The target is a DUF2384 domain-containing protein: MNGQSISDQTWAGVRAEFTLPSLELVRRRLSELMEDPEPVIRQLVRVFIDDGTFCPGFQFLSGGQLHPTVTGLFRRAMELDIPHNYFTTWMVTPSRDLAGSRPVDRLKTNPAPLHRALESFRWR

The starting binder is a nanobody, numbered sequentially along its chain: QVQLQESGGGLVQPGGSLRLSCAASGYTISRYSSNWVRQAPGEGREWVSGIDGDTGRTYYADSVKGRFTIARDNVKNTLYLLMDSLKSDDTAVYYCARALFFSRILDSYDYWGQGTQVTVSS

Structure prediction before any mutation:
Amino acid sequence: MNGQSISDQTWAGVRAEFTLPSLELVRRRLSELMEDPEPVIRQLVRVFIDDGTFCPGFQFLSGGQLHPTVTGLFRRAMELDIPHNYFTTWMVTPSRDLAGSRPVDRLKTNPAPLHRALESFRWR
Amino acid sequence: QVQLQESGGGLVQPGGSLRLSCAASGYTISRYSSNWVRQAPGEGREWVSGIDGDTGRTYYADSVKGRFTIARDNVKNTLYLLMDSLKSDDTAVYYCARALFFSRILDSYDYWGQGTQVTVSS
């Protein structure tokens, strides 16, 4: 595990734009919405802040479904050994590979450029 | 059946005030994020303000901060937007919308009201 931490300012920005519900709250709410929430729970993007686990709000669609572009990017990030917290930082940070856009602002578009940008992401 | 119905829009002069209401039915408003979104003529939808269901934390776009107040009455199951110091740029159709968790990304909203027109002109 690298020793670098992500700034409090980054998490404040995520909270202000999307919120960061705890994993415990997300599990409870998904269980109320669907009979078998485990397939969704297994795919959740997570961040680890202090002693807690949180789920960035940008991944949720209607009915408790996950945004398929976010889920696909997160799965690829895990294959690339990108740490959880750095994946979320990448999602909310302007990228030169996206002409200054943030990945989170491109979720309604063709996902191929997002995947290319993720492949070149340097988190160290 | 989940429904959201806005009301309280109208014609007002610059500097004036309005209170918008959004009556929620078919669900408990405090279990969801509630949001106001507006659409000016010929423009895309713009997020205005939100309130998180569980914490009650409020959020505002920079363009309305200090002038608008979002509020929620859990007994009446109703969302409000108190708009003060209105400007012509605030002219738009205002929608209330629901999300499972607070997000400024409009794709997160699963139910929308029909909208209420706010017109600010001298």

All structures and outcomes here come from computation, not from experiment.

The binder's Ile105 rests against the target's Phe18 and Phe58. Is the variant changing isoleucine 105 to phenylalanine predicted to be a stronger or weaker binder? Stronger, and it becomes the reference, the best design so far and the base for further substitutions. The ring lies against target Lys108 instead. Binder Arg104 trades its backbone hydrogen bond and packing with target Glu17 for a salt bridge, which may explain the gain, although it also nears the like-charged target Arg102.

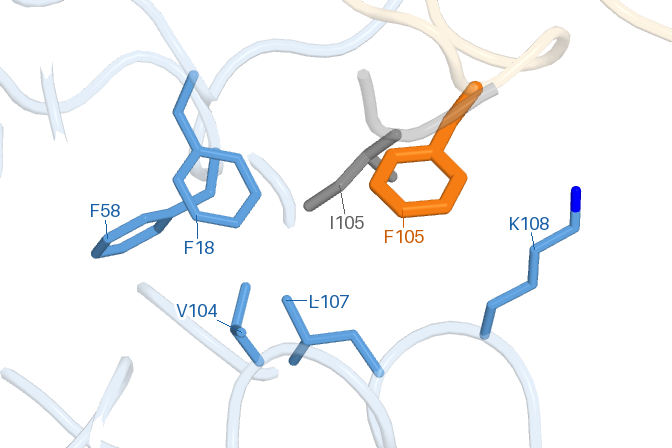
Isoleucine 105 to phenylalanine, with the old side chain gray, the new one orange, and target residues including Phe18, Phe58 and Lys108 blue. Dashes in these pictures mark polar contacts in a single prediction; some don't hold up in repeat predictions, and the text doesn't count them.

Binder Arg57 grazes target Arg15 and Ala16, Phe105 meets target Lys108, and Ser108 touches target Leu61 and hydrogen-bonds to the Phe60 backbone. Will the target be bound less tightly after changing arginine 57 to threonine, phenylalanine 105 to leucine and serine 108 to asparagine? No, more tightly by prediction, and this becomes the reference. Thr57 makes no lasting contact, Leu105 meets target Phe18, and binder Arg104 regains its backbone bond. Asn108 hydrogen-bonds to the target backbone at both Phe58 and Phe60, a plausible help, though this variant alone cannot assign credit.

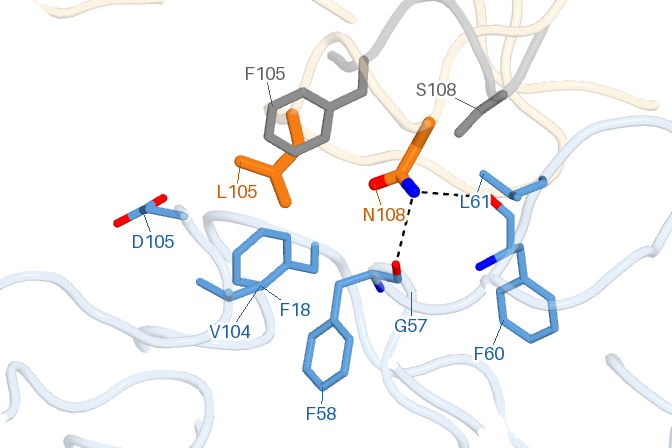
Serine 108 to asparagine and phenylalanine 105 to leucine, near target Phe18, Phe58 and Phe60.

Binder Arg31 pairs with target Glu32 and touches Arg29, while Asp54 and Ser103 lie against target Leu25 and Phe18, respectively. Consider arginine 31 to glycine, aspartate 54 to glutamate and serine 103 to threonine. Do they raise, lower or preserve predicted binding? They lower it sharply. Glu54 gains a salt bridge to target Arg28, but the Glu32 bridge disappears, as does binder Asn108's bond to target Phe60. Either loss could contribute.

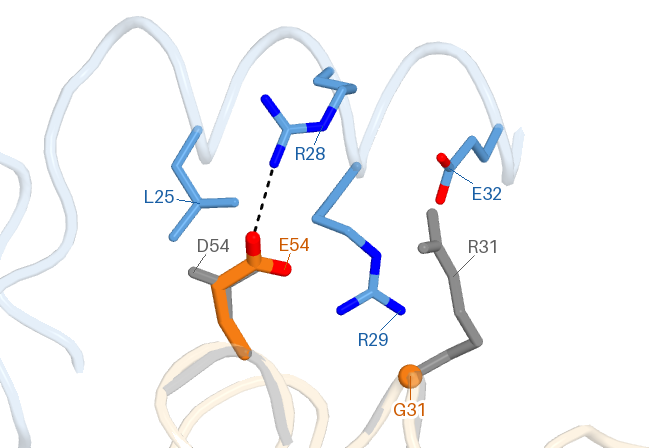
Aspartate 54 to glutamate and arginine 31 to glycine, near target Leu25, Arg28, Arg29 and Glu32.

Binder Asn108 holds the target backbone at Phe58 and Phe60. Does asparagine 108 to tryptophan improve modelled binding? No, it is a large regression. The binder can no longer be placed reliably, probably because the bulky ring neither fits here nor reproduces the amide's hydrogen bonds.

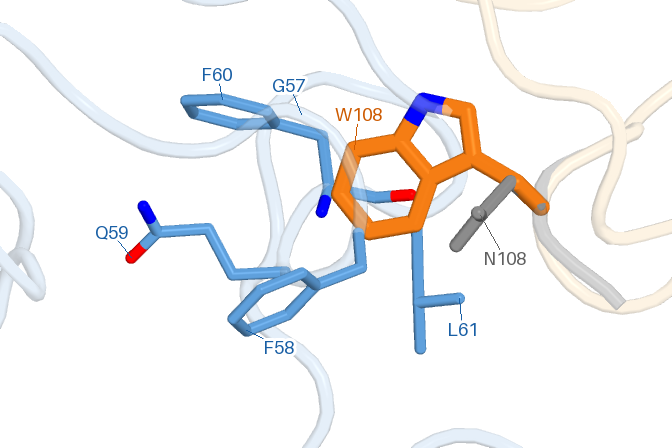
Asparagine 108 to tryptophan, overlaid on the earlier design's pose beside target Gly57 through Leu61.

If you tried asparagine 108 to serine against that same stretch of backbone, what would you anticipate? The prediction is a decline. Serine keeps the bond to target Phe60 but loses the bond and packing with Phe58, and binder Ser103 slips off target Phe18. Asparagine's longer reach seems to matter.

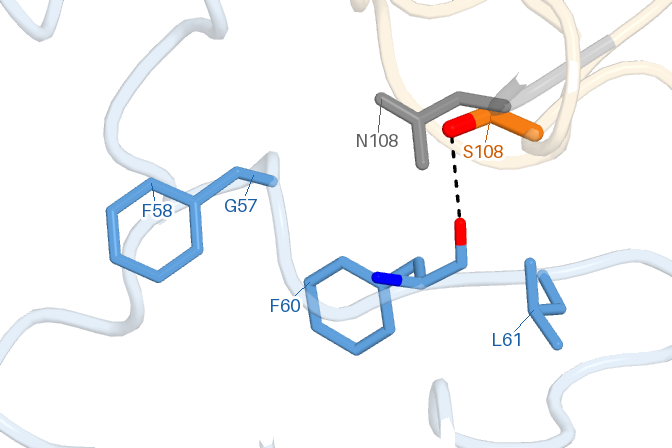
Asparagine 108 to serine, beside target Phe58 and Phe60.

Binder Phe102 lies across target Glu17, Phe18 and Thr19. Does phenylalanine 102 to asparagine give a stronger or weaker binder than the reference? Far weaker, by computation. No dependable bound arrangement emerges, which suggests that a small polar group cannot replace the ring's broad surface.

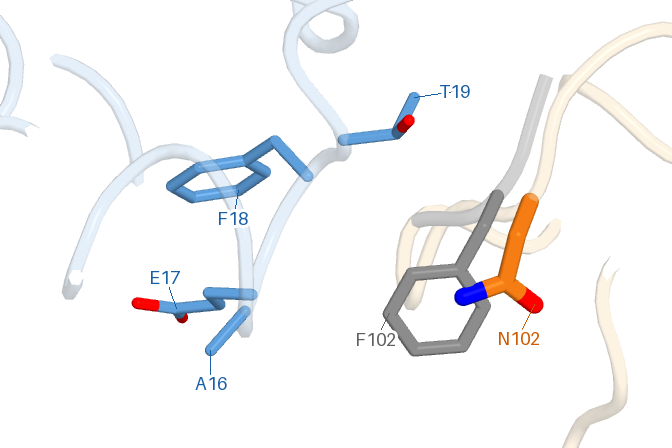
Phenylalanine 102 to asparagine, beside target Glu17, Phe18 and Thr19.

Binder Leu100 nestles against target Leu33 and Phe60. Will the target be held less tightly after leucine 100 to asparagine? Yes, much less tightly in the prediction, and the binder's position becomes uncertain. An amide probably pays for shedding water without finding partners among these hydrophobic side chains.

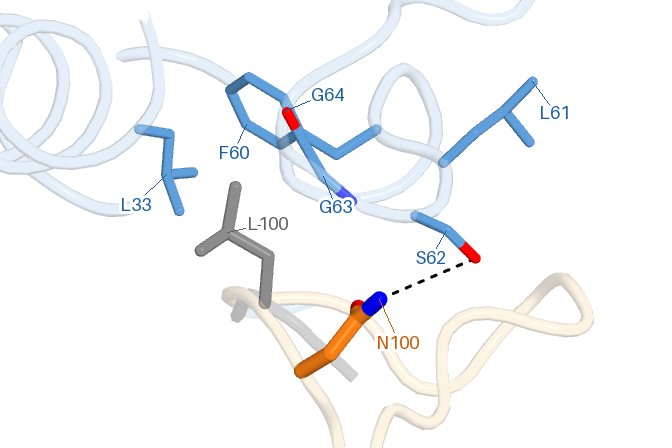
Leucine 100 to asparagine, near target Leu33, Phe60 and Ser62.

Consider serine 103 to arginine, where the binder's serine sits against target Phe18. Does it raise, lower or preserve expected binding? It lowers it greatly. There is no trustworthy complex to inspect, but a long, charged side chain may be hard to accommodate beside that aromatic ring.

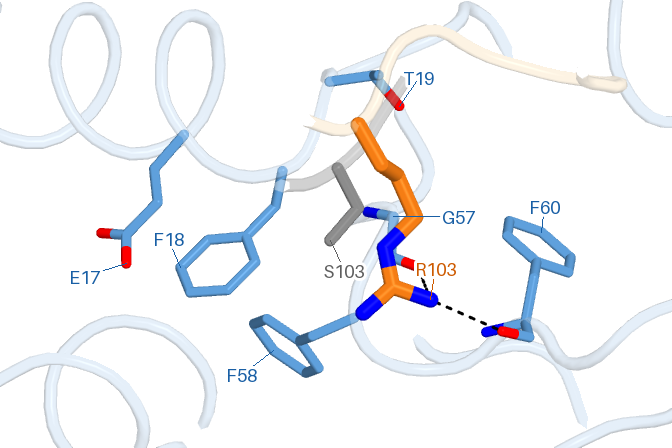
Serine 103 to arginine, near target Phe18, Phe58 and Phe60.

Binder Asp110 leans on target Ser62. Does aspartate 110 to glycine represent an improvement in predicted binding? Yes, and the variant becomes the reference. Gly110 hardly meets Ser62, but binder Arg98 now hydrogen-bonds to that serine's side chain and backbone. Removing the aspartate may free Arg98 to do so, apparently outweighing a lost salt bridge between binder Asp107 and target Lys108.

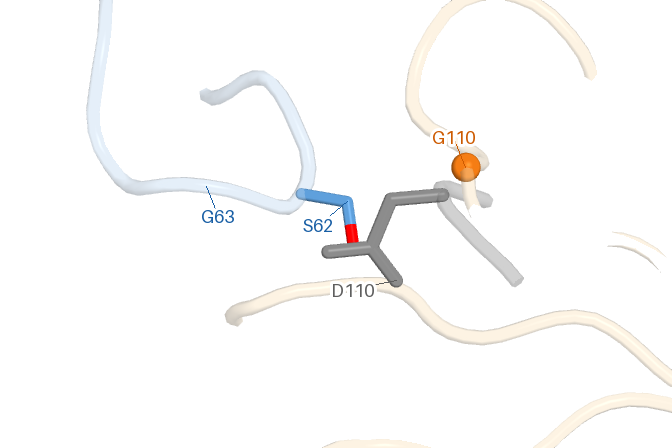
Aspartate 110 to glycine, beside target Ser62 and Gly63.

With binder Gly110 only skimming target Ser62, what would you anticipate from glycine 110 to alanine? A decline in computed binding. Alanine makes equally little contact, and although binder Leu105 picks up target Phe58, binder Phe102 loses its backbone hydrogen bond to target Thr19. The local contacts offer no explanation; perhaps the loop benefits from glycine's flexibility.

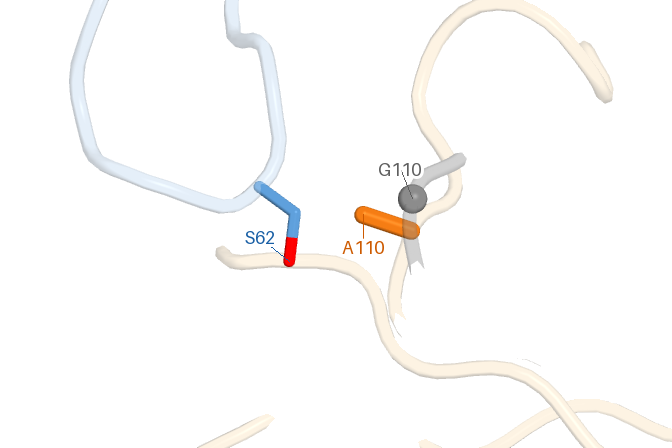
Glycine 110 to alanine, beside target Ser62.

Binder Leu105 now touches target Phe18 and Val104. Is the leucine 105 to asparagine variant a stronger or weaker binder? Weaker, as modelled. Asn105 still meets Phe18 and adds a hydrogen bond to the Val104 backbone, but this seemingly fails to repay the lost hydrophobic packing.

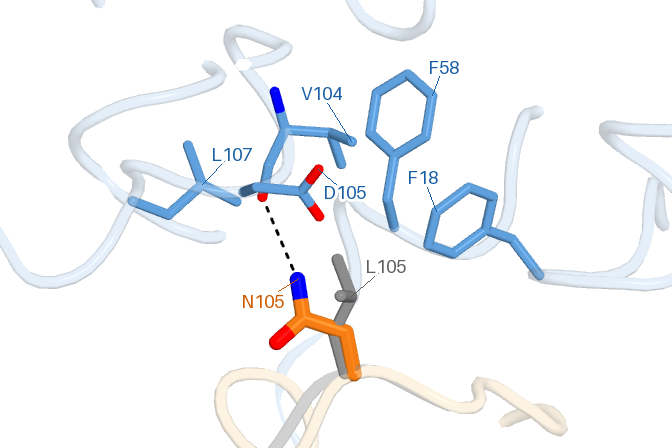
Leucine 105 to asparagine, near target Phe18, Phe58 and Val104.

Binder Thr58 has no persistent target contact, Leu100 touches target Leu33, Phe60 and Ser62, and Asn108 bonds to target Phe58 and Phe60. Will binding loosen after threonine 58 to lysine, leucine 100 to phenylalanine and asparagine 108 to alanine? Yes, it is predicted to loosen greatly. Lys58 finds no steady partner, Phe100 spreads onto target Arg29, Leu30 and Gly64, and Ala108 makes a backbone bond with target Ser62. Losing the asparagine's bonds probably hurts, though the substitutions cannot be separated.

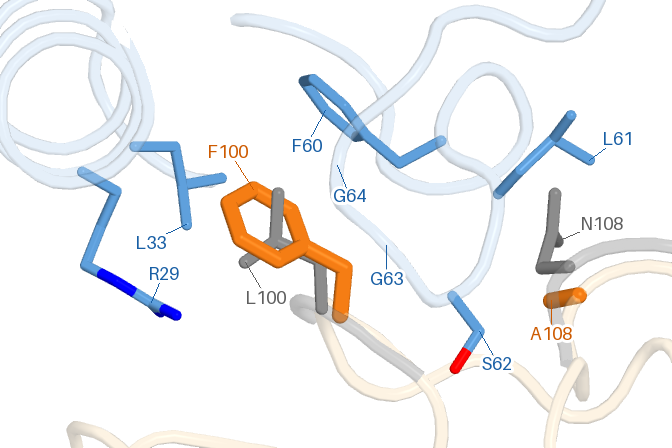
Leucine 100 to phenylalanine and asparagine 108 to alanine, near target Arg29, Leu33, Phe60 and Ser62.

Binder Tyr32 only brushes target Arg29, Leu33 and Ser62. Does tyrosine 32 to glutamine raise, lower or preserve computed binding? It lowers it steeply. Gln32 lightly touches target Leu33 and Gly63, while binder Arg98 loses hydrogen bonds to target Ser62 and Phe102 loses its bond to target Thr19. Salt bridges gained elsewhere do not compensate. The tyrosine may brace the neighboring binding loop.

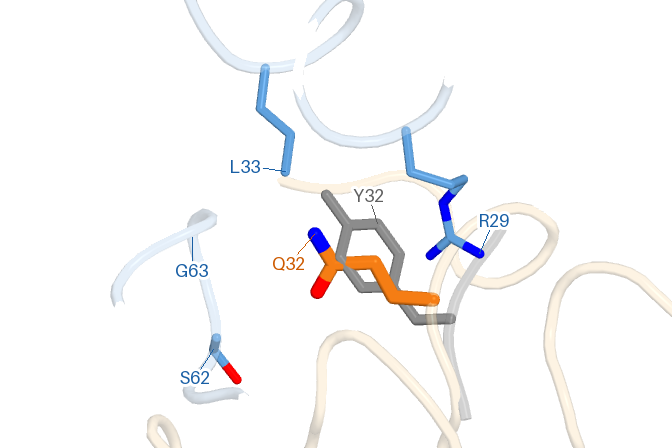
Tyrosine 32 to glutamine, near target Arg29, Leu33, Ser62 and Gly63.

Binder Tyr59 rests on target Ala16, Ser103 now just grazes target Glu17 and Phe18, and Gly110 skims target Ser62. Do tyrosine 59 to methionine, serine 103 to phenylalanine and glycine 110 to asparagine improve binding? No, a severe regression is predicted, with no well-defined complex. Enlarging two small loop residues may cause crowding, but no single substitution can be blamed.

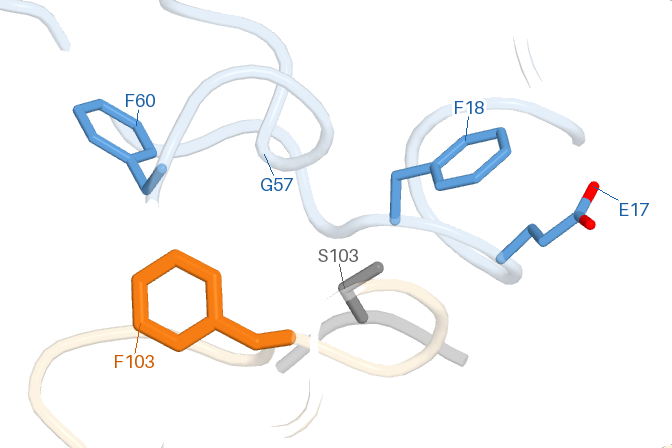
Serine 103 to phenylalanine, near target Glu17, Phe18, Gly57 and Phe60.

Binder Ala99 makes only glancing contact with target Ser62. If you tried alanine 99 to leucine, what would you expect? Predicted binding falls a long way, and the binder finds no convincing placement. The larger side chain may distort the base of the loop.

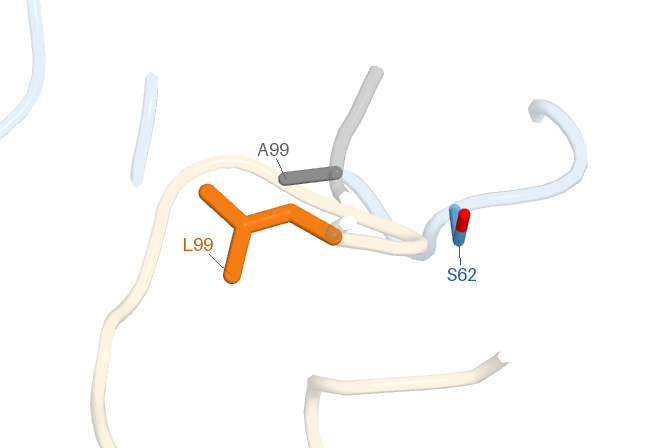
Alanine 99 to leucine, overlaid on the earlier design's pose beside target Ser62.

Binder Tyr59 sits against target Ala16. Does tyrosine 59 to tryptophan make a stronger or weaker binder than the reference? A weaker one, by prediction. Trp59 hydrogen-bonds to the Ala16 backbone, and salt bridges form elsewhere. However, the packing on Ala16 and binder Phe102's bond to target Thr19 are lost, and these may count for more.

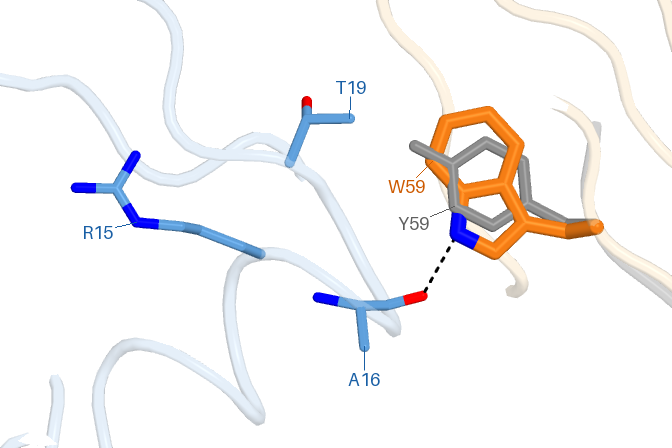
Tyrosine 59 to tryptophan, near target Arg15, Ala16 and Thr19.

Binder Leu105 contacts target Phe18 and Val104, Asn108 holds target Phe58 and Phe60, and Gly110 brushes target Ser62. Will the target be bound less tightly after leucine 105 to proline, asparagine 108 to serine and glycine 110 to aspartate? Yes, far less tightly as modelled, with the bound position unresolved. Serine and aspartate are each less favored at these positions in single comparisons, and proline may further constrain the loop.

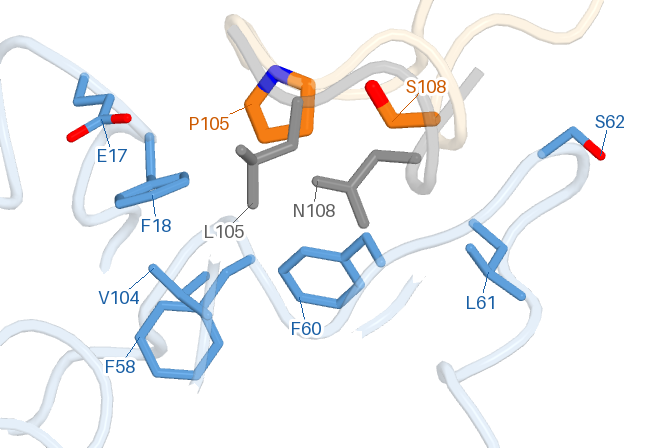
Asparagine 108 to serine and leucine 105 to proline, near target Phe18, Phe58, Phe60 and Val104.

Binder Leu105 and Asn108 start from those same contacts, and Leu100 lies against target Leu33, Phe60 and Ser62. Consider leucine 100 to phenylalanine, leucine 105 to valine and asparagine 108 to alanine. Is expected binding raised, lowered or preserved? Greatly lowered. Phe100 again covers more of the target, but Val105 keeps only target Phe18, and Ala108 scarcely reaches the surface. The ring's wider contact apparently cannot offset what is lost, and its own effect remains unknown.

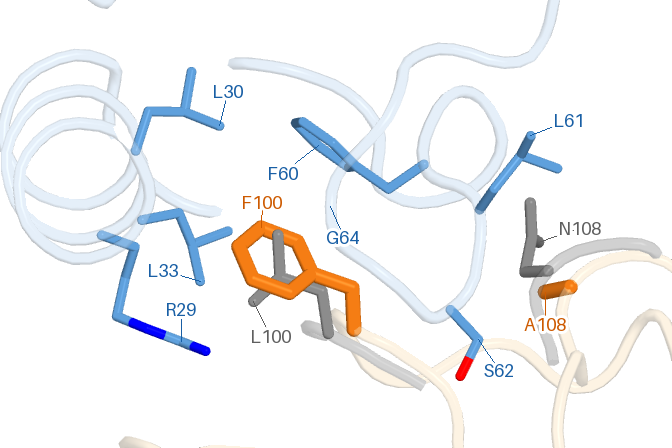
Leucine 100 to phenylalanine and asparagine 108 to alanine, near target Leu30, Leu33, Phe60 and Ser62.

The best design overall carries arginine 57 to threonine, isoleucine 105 to leucine, serine 108 to asparagine and aspartate 110 to glycine. It is predicted to bind far better than the starting nanobody, with a confidently modelled interface.

Its sequence is: QVQLQESGGGLVQPGGSLRLSCAASGYTISRYSSNWVRQAPGEGREWVSGIDGDTGTTYYADSVKGRFTIARDNVKNTLYLLMDSLKSDDTAVYYCARALFFSRLLDNYGYWGQGTQVTVSS

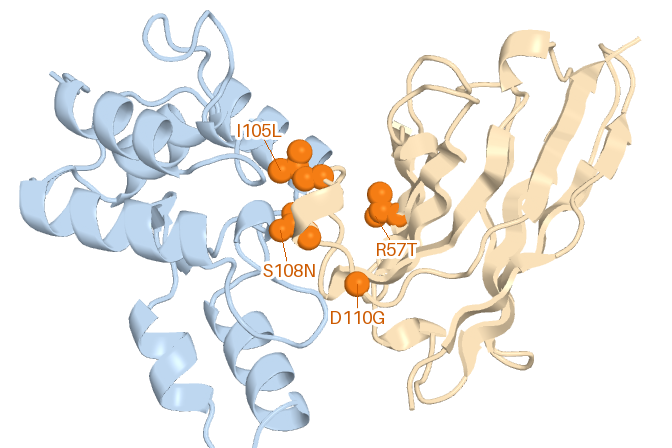
The whole final complex, with the target pale blue, the binder pale orange and the side chains that differ from the start as orange spheres.

The predictions favor a binder whose third binding loop, CDR3, combines hydrophobic packing with hydrogen bonds to the target's backbone. The packing comes from Leu100 against target Leu33 and Phe60, Phe102 across target Glu17 and Thr19, and Leu105 against target Phe18 and Val104. Binder Phe101, never varied here, also lies among target Pro21, Leu25, Val26, Arg29 and Phe60. For hydrogen bonding, asparagine is favored at binder position 108, where it reaches the backbone of target Phe58 and Phe60. Glycine is favored at 110, with binder Arg98 engaging target Ser62.

Around these contacts, the predictions favor keeping the binder's small Ala99 and Ser103 and its tyrosines at 32 and 59. They argue against polar asparagine at 100, 102 or 105, and against bulky replacements at 99, 103 or 108. They also caution against judging by contacts alone: an added hydrogen bond or salt bridge can accompany weaker predicted binding, and a residue that hardly meets the target can still be important to keep.